Client: My target is a DUF3060 domain-containing protein from Sphingomonadales: MRLIRRVTVMAVAAVGLASLSAYAQDSFQGAGQNSQLDCAGKSAEIVGADNDLVITGACQRLEIQGASNRIRVDMAKNGIIEVTGASNTIHWTTPDGSRPRLRVTGAANRISGKAR

My starting antibody Fv, numbered sequentially along each chain, is: VH: QVQLTESGPGLVAPSQSLSITCTVSGFSPTNYDFHWVRQPPGKGLEWLVVIDDDDYKLYNSALKSRLSISKDNSKSQVFLKMNSLQTDDTAMYYCARQRKDAYWGQGTTLTVSS VL: DIELTQSPATLSVTPGDSVSLSCRASQSLLFLLHWYQQKSHESPRLLIKYTSTLESGIPSRFSGSGSGTDFTLSINSVETEDFGMYFCQQAYSSSYTFGGGTKLEIK

Predicted starting complex, target first:
Amino acid sequence: MRLIRRVTVMAVAAVGLASLSAYAQDSFQGAGQNSQLDCAGKSAEIVGADNDLVITGACQRLEIQGASNRIRVDMAKNGIIEVTGASNTIHWTTPDGSRPRLRVTGAANRISGKAR
Amino acid sequence: QVQLTESGPGLVAPSQSLSITCTVSGFSPTNYDFHWVRQPPGKGLEWLVVIDDDDYKLYNSALKSRLSISKDNSKSQVFLKMNSLQTDDTAMYYCARQRKDAYWGQGTTLTVSS
Amino acid sequence: DIELTQSPATLSVTPGDSVSLSCRASQSLLFLLHWYQQKSHESPRLLIKYTSTLESGIPSRFSGSGSGTDFTLSINSVETEDFGMYFCQQAYSSSYTFGGGTKLEIK
Repeated sequence: MRLIRRVTVMAVAAVGLASLSAYAQDSFQGAGQNSQLDCAGKSAEIVGADNDLVITGACQRLEIQGASNRIRVDMAKNGIIEVTGASNTIHWTTPDGSRPRLRVTGAANRISGKAR
Repeated sequence: QVQLTESGPGLVAPSQSLSITCTVSGFSPTNYDFHWVRQPPGKGLEWLVVIDDDDYKLYNSALKSRLSISKDNSKSQVFLKMNSLQTDDTAMYYCARQRKDAYWGQGTTLTVSS
Repeated sequence: DIELTQSPATLSVTPGDSVSLSCRASQSLLFLLHWYQQKSHESPRLLIKYTSTLESGIPSRFSGSGSGTDFTLSINSVETEDFGMYFCQQAYSSSYTFGGGTKLEIK
């Protein structure tokens, strides 16, 4: 399994070196893996197949390019889920049960959710 | 070790129904998709149906009216039924686990003949 | 249904040769294509999943490439155990169609 992080490097001359990772967008790349990711209130990108993922941190955007992934994701209110691929299963939660905006390309993808 | 084993009737008359059982061992069937695929003698492969862990099912559209699939996780078994058999349903029938690493059974032969 | 056309139908080679097998789809599959090997009297064996991901236990001389409608299985330095049938399968939509196969045989 390989985790690829897209890092937006901010000027970090300040005391907050521990916050450098808070600006990074997680990008997961894997096949057949069981993993947990943290959006940290931002975005996550998933590339691959046959992964079982738990994604926390109130994601504003979840992007999936893959097949046969099973994903449980904690979404922010008014977030977006984008899926390109096939046979992905996504169970989202939001604070109030409101549905994320969905953009889905491909076949047999199933996306459902409820309040947290 | 992971193993899938198909068992079925072997020989069936036309217009009858087929029941085949896939028995799974060496892993829990939870969180896996199970497929049925057939291969007529000397010919290529034809996908029939899948059932996932949530009991979601997809069927080969040409055969959907004659197929059903079910599973019993407590017995580690997956079941295929096919109605209104014809001689061109003669084939080797395989069950297969999808996701993570793939595994196929050895297959069971069905002959449809009067 | 999505049609898959495999070519060539038969490929005769000497062990040690490198070969490429083609699978062409009637519509875009994105990256959702699998490759299988089947030896005589055996069950199919998954080699490559999702265009280019090597299945566990498959030798690294096998590789897959392509996208959209055109896909290739490559075998670098064919070994005697590689002779048999090779099938592609689309994993894009229901009916999950297989190609007609390519027979890899000894020259």

Consultant: Every structure and outcome here is a computed prediction, not a laboratory measurement.

Client: In the first trial, do VH D54->L, VL Y50->E and VL T53->A damage the interface?

Consultant: Yes, predicted binding suffers greatly against the reference, the best design so far. VH D54 forms salt bridges with target R70 and R110, which leucine cannot. VL Y50 lies against target A49 and A67 and hydrogen-bonds to D50 and S68, so glutamate would put acid beside acid. VL T53 has no steady contact. The variant has no reliable placement, and the blame can't be divided.

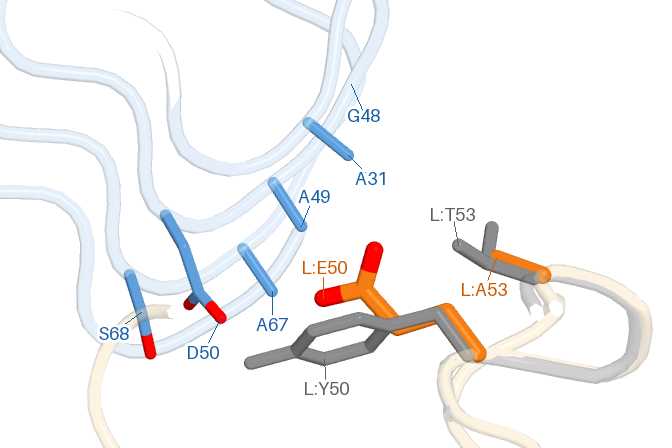
VL Y50->E and T53->A, overlaid on the reference pose near target A49, D50, A67 and S68, with old side chains gray, new ones orange and target residues blue. Dashes in these pictures mark polar contacts in a single prediction; the text goes by what most predictions agree on, which may be fewer bonds.

Client: Does VH Y56->E leave affinity intact?

Consultant: No, predicted affinity drops sharply. This CDR-H2 tyrosine rests against target R110, and with glutamate the binding mode becomes uncertain. Arginine's flat, charged end stacks well on aromatic rings, and an opposite charge seems no substitute here.

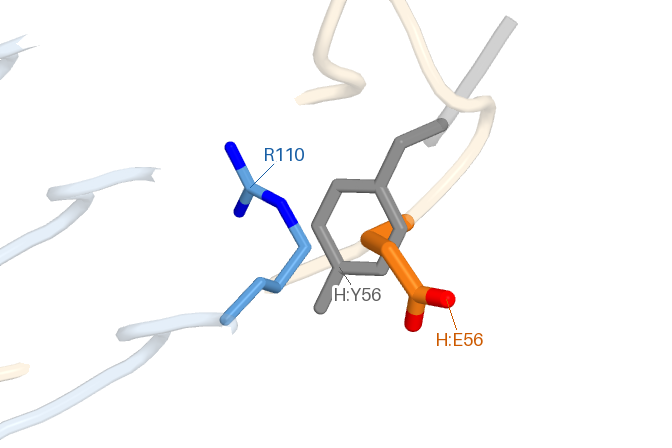
VH Y56->E beside target R110.

Client: Does the variant with VH D54->N, VL L30->V and VL Y92->S hold on more tightly?

Consultant: Seemingly not; its modelled grip loosens greatly, with no dependable pose. Asparagine lacks the charge that pairs VH D54 with target R70 and R110. VL L30 only brushes target T84 and G85, while serine removes the VL Y92 ring from target G106. Any of these could contribute.

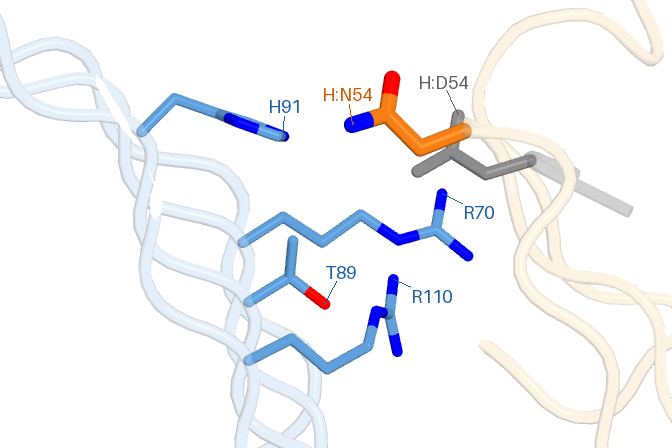
VH D54->N near target R70, T89, H91 and R110.

Client: Is complex formation favoured or disfavoured by VH L58->Q with VL Y96->W?

Consultant: Disfavoured, in the prediction. VH L58 grazes target A108, and VL Y96 hydrogen-bonds to target S87. Tryptophan is bulkier and has no hydroxyl, which may matter, but the new contacts are uncertain and neither edit is isolated.

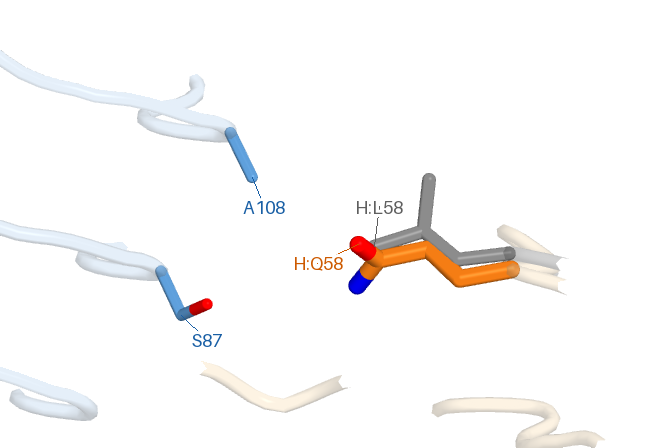
VH L58->Q near target S87 and A108.

Client: Do VH Y56->F and VH Q98->R harm the interface?

Consultant: No, binding likely holds. Phenylalanine keeps a ring against target R110 and also meets A108. Position 98, in CDR-H3, goes from no steady contact to skimming target D50, while VL Y92 loses target G106. The reference stays.

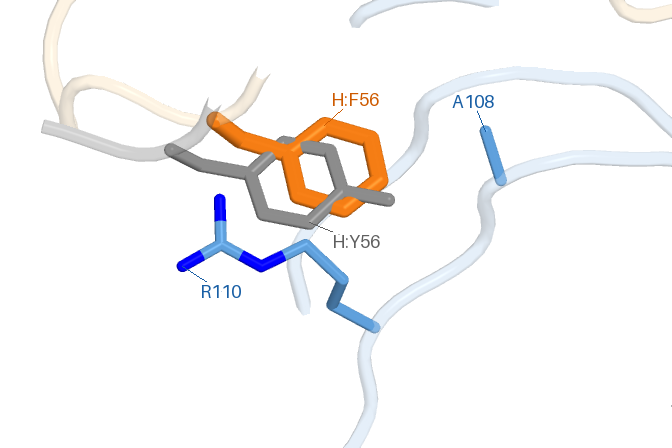
VH Y56->F beside target A108 and R110.

Client: Does affinity survive VH D54->T with VL S93->F?

Consultant: No, predicted affinity drops. Threonine trades the salt bridges to target R70 and R110 for a hydrogen bond to R110. VL position 93 only grazes target A107 either way, so the lost charge is the likelier cause, though it isn't tested alone.

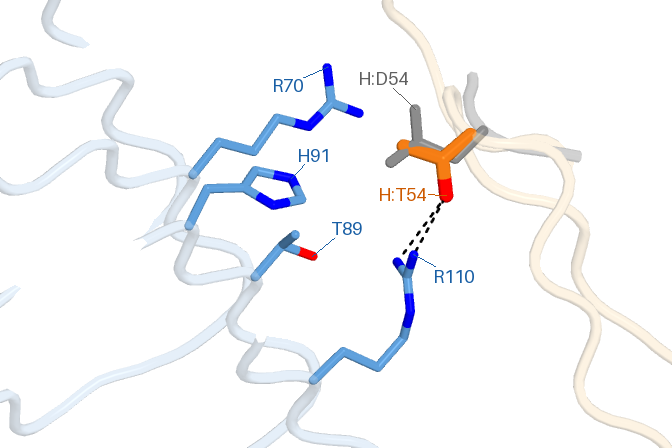
VH D54->T near target R70, T89, H91 and R110.

Client: Do VH R99->H and VH K100->Y tighten the hold?

Consultant: Seemingly not; the predicted grip is far looser, and the pose is unresolved. Both CDR-H3 residues form salt bridges with target D52. VH R99 also lies against target D50 and R70 and bonds to the S68 backbone, while VH K100 bonds to target N34 and the D50 backbone. Largely uncharged rings probably suit this acidic patch poorly.

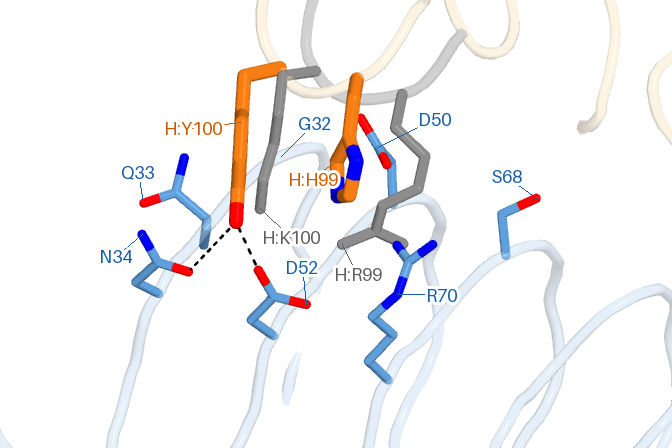
VH R99->H and K100->Y near target N34, D50, D52, S68 and R70.

Client: Is the complex favoured or disfavoured by VH Y56->E with VL F31->Y?

Consultant: Strongly disfavoured, with no trustworthy pose predicted. VL F31 sits against target Q65 and G66, and tyrosine adds a hydroxyl. But taking the VH ring off target R110 is very costly alone, so this says little about the VL edit.

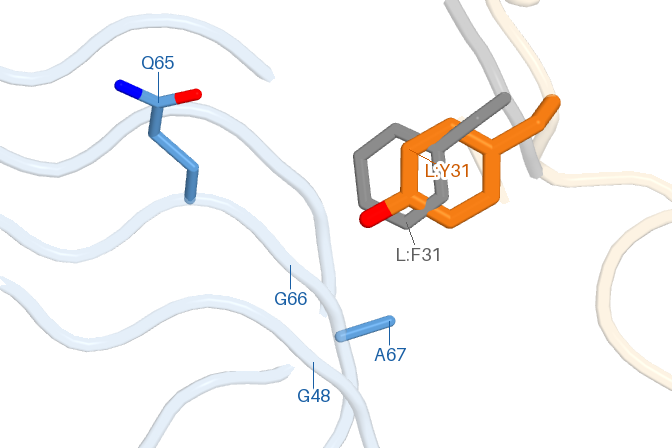
VL F31->Y near target G48, Q65, G66 and A67.

Client: Does VL L30->N damage the interface?

Consultant: Yes, binding likely suffers badly, and the variant finds no clear placement. This leucine's faint contact with target T84 and G85 doesn't explain so large a loss. It may help shape CDR-L1, a role that polar asparagine could fill poorly.

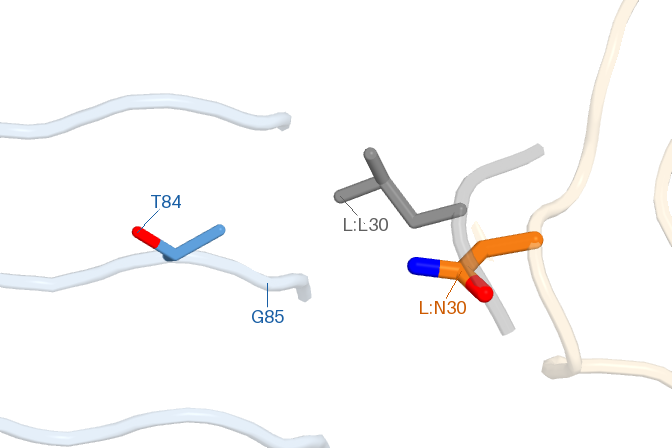
VL L30->N near target T84 and G85.

Client: Does VH Y56->F alone leave affinity intact?

Consultant: Yes, predicted affinity is about the same, so the reference stays. The ring still meets target R110, while VH L58 settles against target A108 and VL L32 against A67. Set beside the glutamate result, this suggests that the ring matters and its hydroxyl is dispensable.

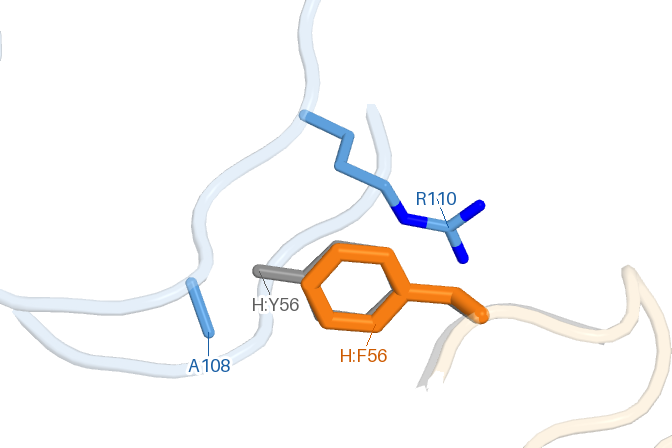
VH Y56->F near target A108 and R110, with the old binder overlaid on the new pose.

Client: Does the variant with VL L32->V and VL A91->L grip more tightly?

Consultant: Seemingly yes; predicted binding improves, and this becomes the reference. Position 32 shifts from target G85 and A86 to A67, and leucine at 91 lightly reaches target S87 as well as A86. VL Y50 gains nonpolar contact with target D50, and VL Y92 with A86. Shrinking one side chain while enlarging another may seat VL better on these small residues, though neither edit earns the credit alone.

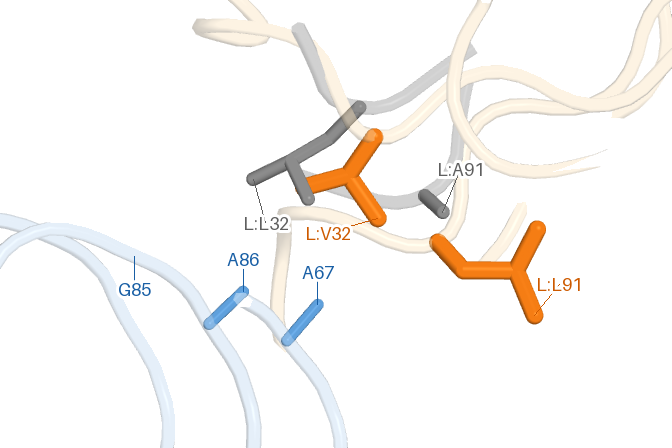
VL L32->V and A91->L near target A67, G85 and A86.

Client: Is complex formation favoured or disfavoured by VH D53->W?

Consultant: Favoured, according to the prediction, and the edit is carried forward. The CDR-H2 aspartate hardly reaches target R70, whereas tryptophan lies against both R70 and T89. VL Y92 also picks up target A107. A broad ring probably covers this arginine better than a short acid does.

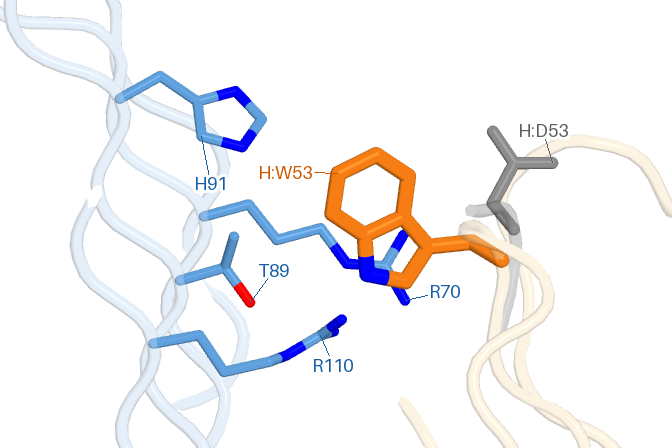
VH D53->W near target R70, T89, H91 and R110.

Client: Do VH W53->D and VH K100->Y hurt the interface?

Consultant: Yes, binding likely suffers greatly. The restored aspartate forms a salt bridge with target R70 but gives up T89. Tyrosine keeps contact with target G32 and D50, yet loses the N34 bond and reduces the D52 salt bridge to a hydrogen bond. Undoing the tryptophan gain and removing the positive charge plausibly both cost something.

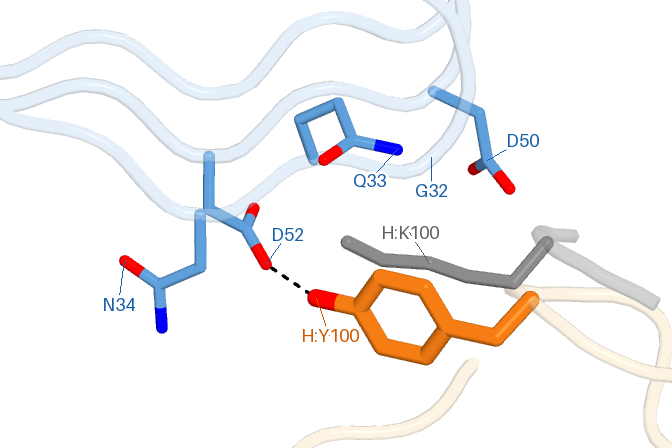
VH K100->Y near target G32, N34, D50 and D52.

Client: Is affinity preserved with VH W53->V, VH R99->K and VL L91->F?

Consultant: No, predicted affinity falls steeply, leaving the pose in doubt. Valine offers target R70 and T89 far less surface. Lysine keeps the charge but may not reproduce arginine's hydrogen bonds to the backbone of target D50, N51 and S68. Phenylalanine adds bulk near target A86 and S87. Their effects can't be separated.

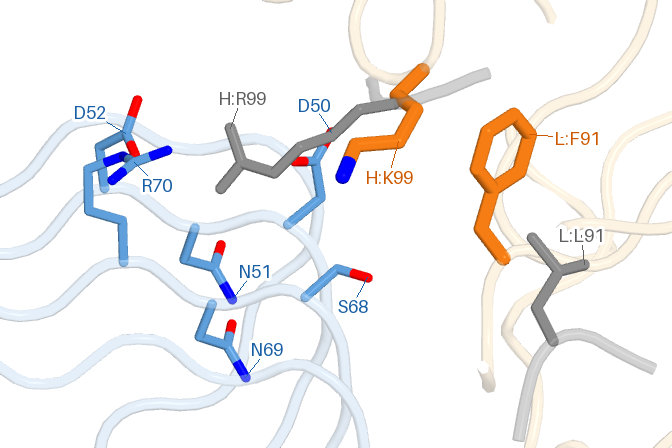
VH R99->K and VL L91->F, with target D50, N51, D52, S68 and R70.

Client: Do VH F34->V, VH D54->E and VL T53->I give a tighter hold?

Consultant: Seemingly yes, by a large predicted margin, and all three enter the reference. Glutamate keeps the salt bridge to target R110 and, being longer, adds a hydrogen bond to H91. VL I53 just reaches target A31, and VH K100 gains nonpolar contact with target D50. VH position 34 has no steady contact before or after, so any effect is probably indirect. Glutamate is an appealing explanation, but it isn't isolated.

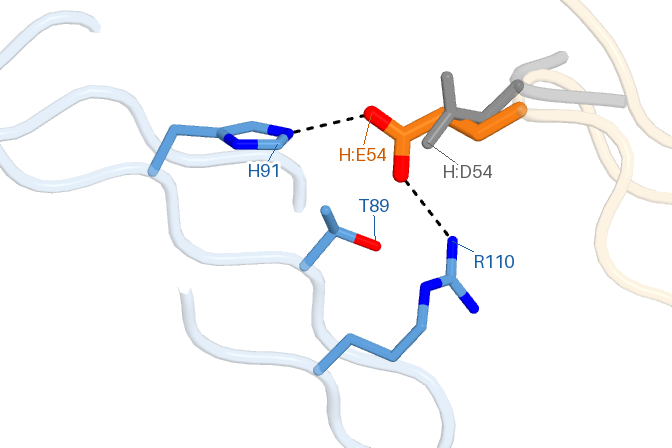
VH D54->E near target T89, H91 and R110.

Client: Is the complex favoured or disfavoured by VH D101->R?

Consultant: Neither; predicted formation is essentially unaffected, and the reference stays. Neither side chain at this CDR-H3 position steadily contacts the target, which may be why reversing the charge matters little.

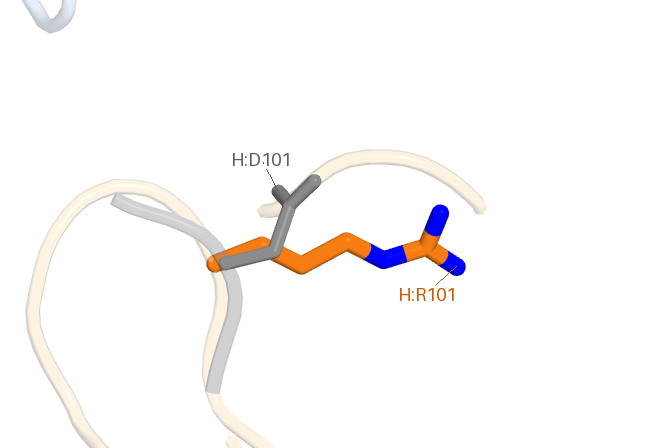
VH D101->R, with no target residue close enough to draw.

Client: Do VL Y50->M and VL Y92->N damage the interface?

Consultant: Yes, binding likely suffers heavily. Methionine lies along target G48, A49, G66 and A67 but loses the hydrogen bond to D50. Asparagine leaves target A86 and only skims G106. VH R99 also loses its salt bridge to target D50 and hydrogen bonds to D50 and S68. New contacts, such as VH W53 bonding to target T89, apparently don't compensate.

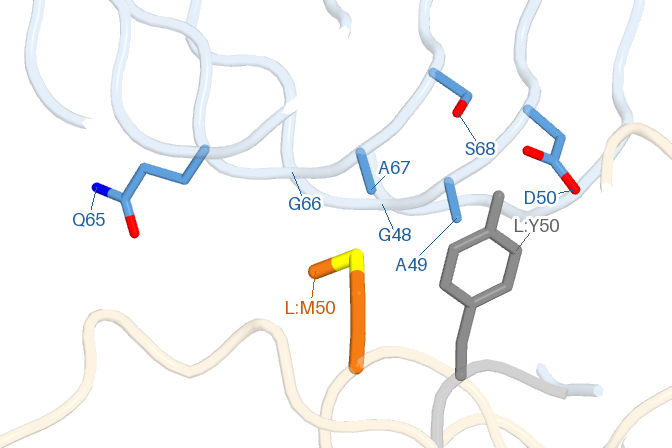
VL Y50->M near target G48, A49, D50, G66 and A67.

Client: Which design is best overall?

Consultant: The one carrying VH F34->V, D53->W and D54->E with VL L32->V, T53->I and A91->L. It is predicted to bind far better than the start, with a confidently modelled interface: VH: QVQLTESGPGLVAPSQSLSITCTVSGFSPTNYDVHWVRQPPGKGLEWLVVIDWEDYKLYNSALKSRLSISKDNSKSQVFLKMNSLQTDDTAMYYCARQRKDAYWGQGTTLTVSS VL: DIELTQSPATLSVTPGDSVSLSCRASQSLLFVLHWYQQKSHESPRLLIKYTSILESGIPSRFSGSGSGTDFTLSINSVETEDFGMYFCQQLYSSSYTFGGGTKLEIK

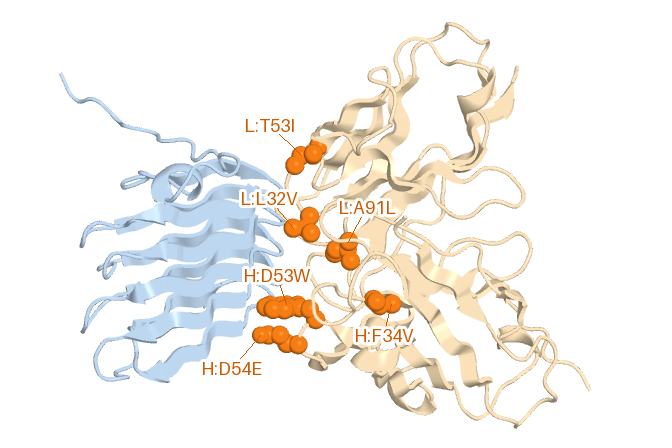
The final complex, with the target pale blue, the binder pale orange and side chains that differ from the start as orange spheres.

Client: So what does this target want from a binder?

Consultant: The predictions favour positive, hydrogen-bonding side chains at VH R99 and K100, facing target D50 and D52. Around the target's arginines they favour both acids and rings: VH D33 and W53 at R70, and VH D52, E54 and an aromatic residue at 56 at R110, with E54 also reaching H91.

On the flatter patch of target A49, G66, A67 and A86, they favour the rings of VL F31, Y50 and Y92, with Y50 also bonding to target D50, and the pairing of VL V32 with L91.

The clearest things to avoid are glutamate at VH 56 and asparagine at VL 30, each costly alone. Neutralising VH 54 or replacing VH R99, VH K100 or the VL tyrosines also looks unfavourable, though that evidence comes from combined edits.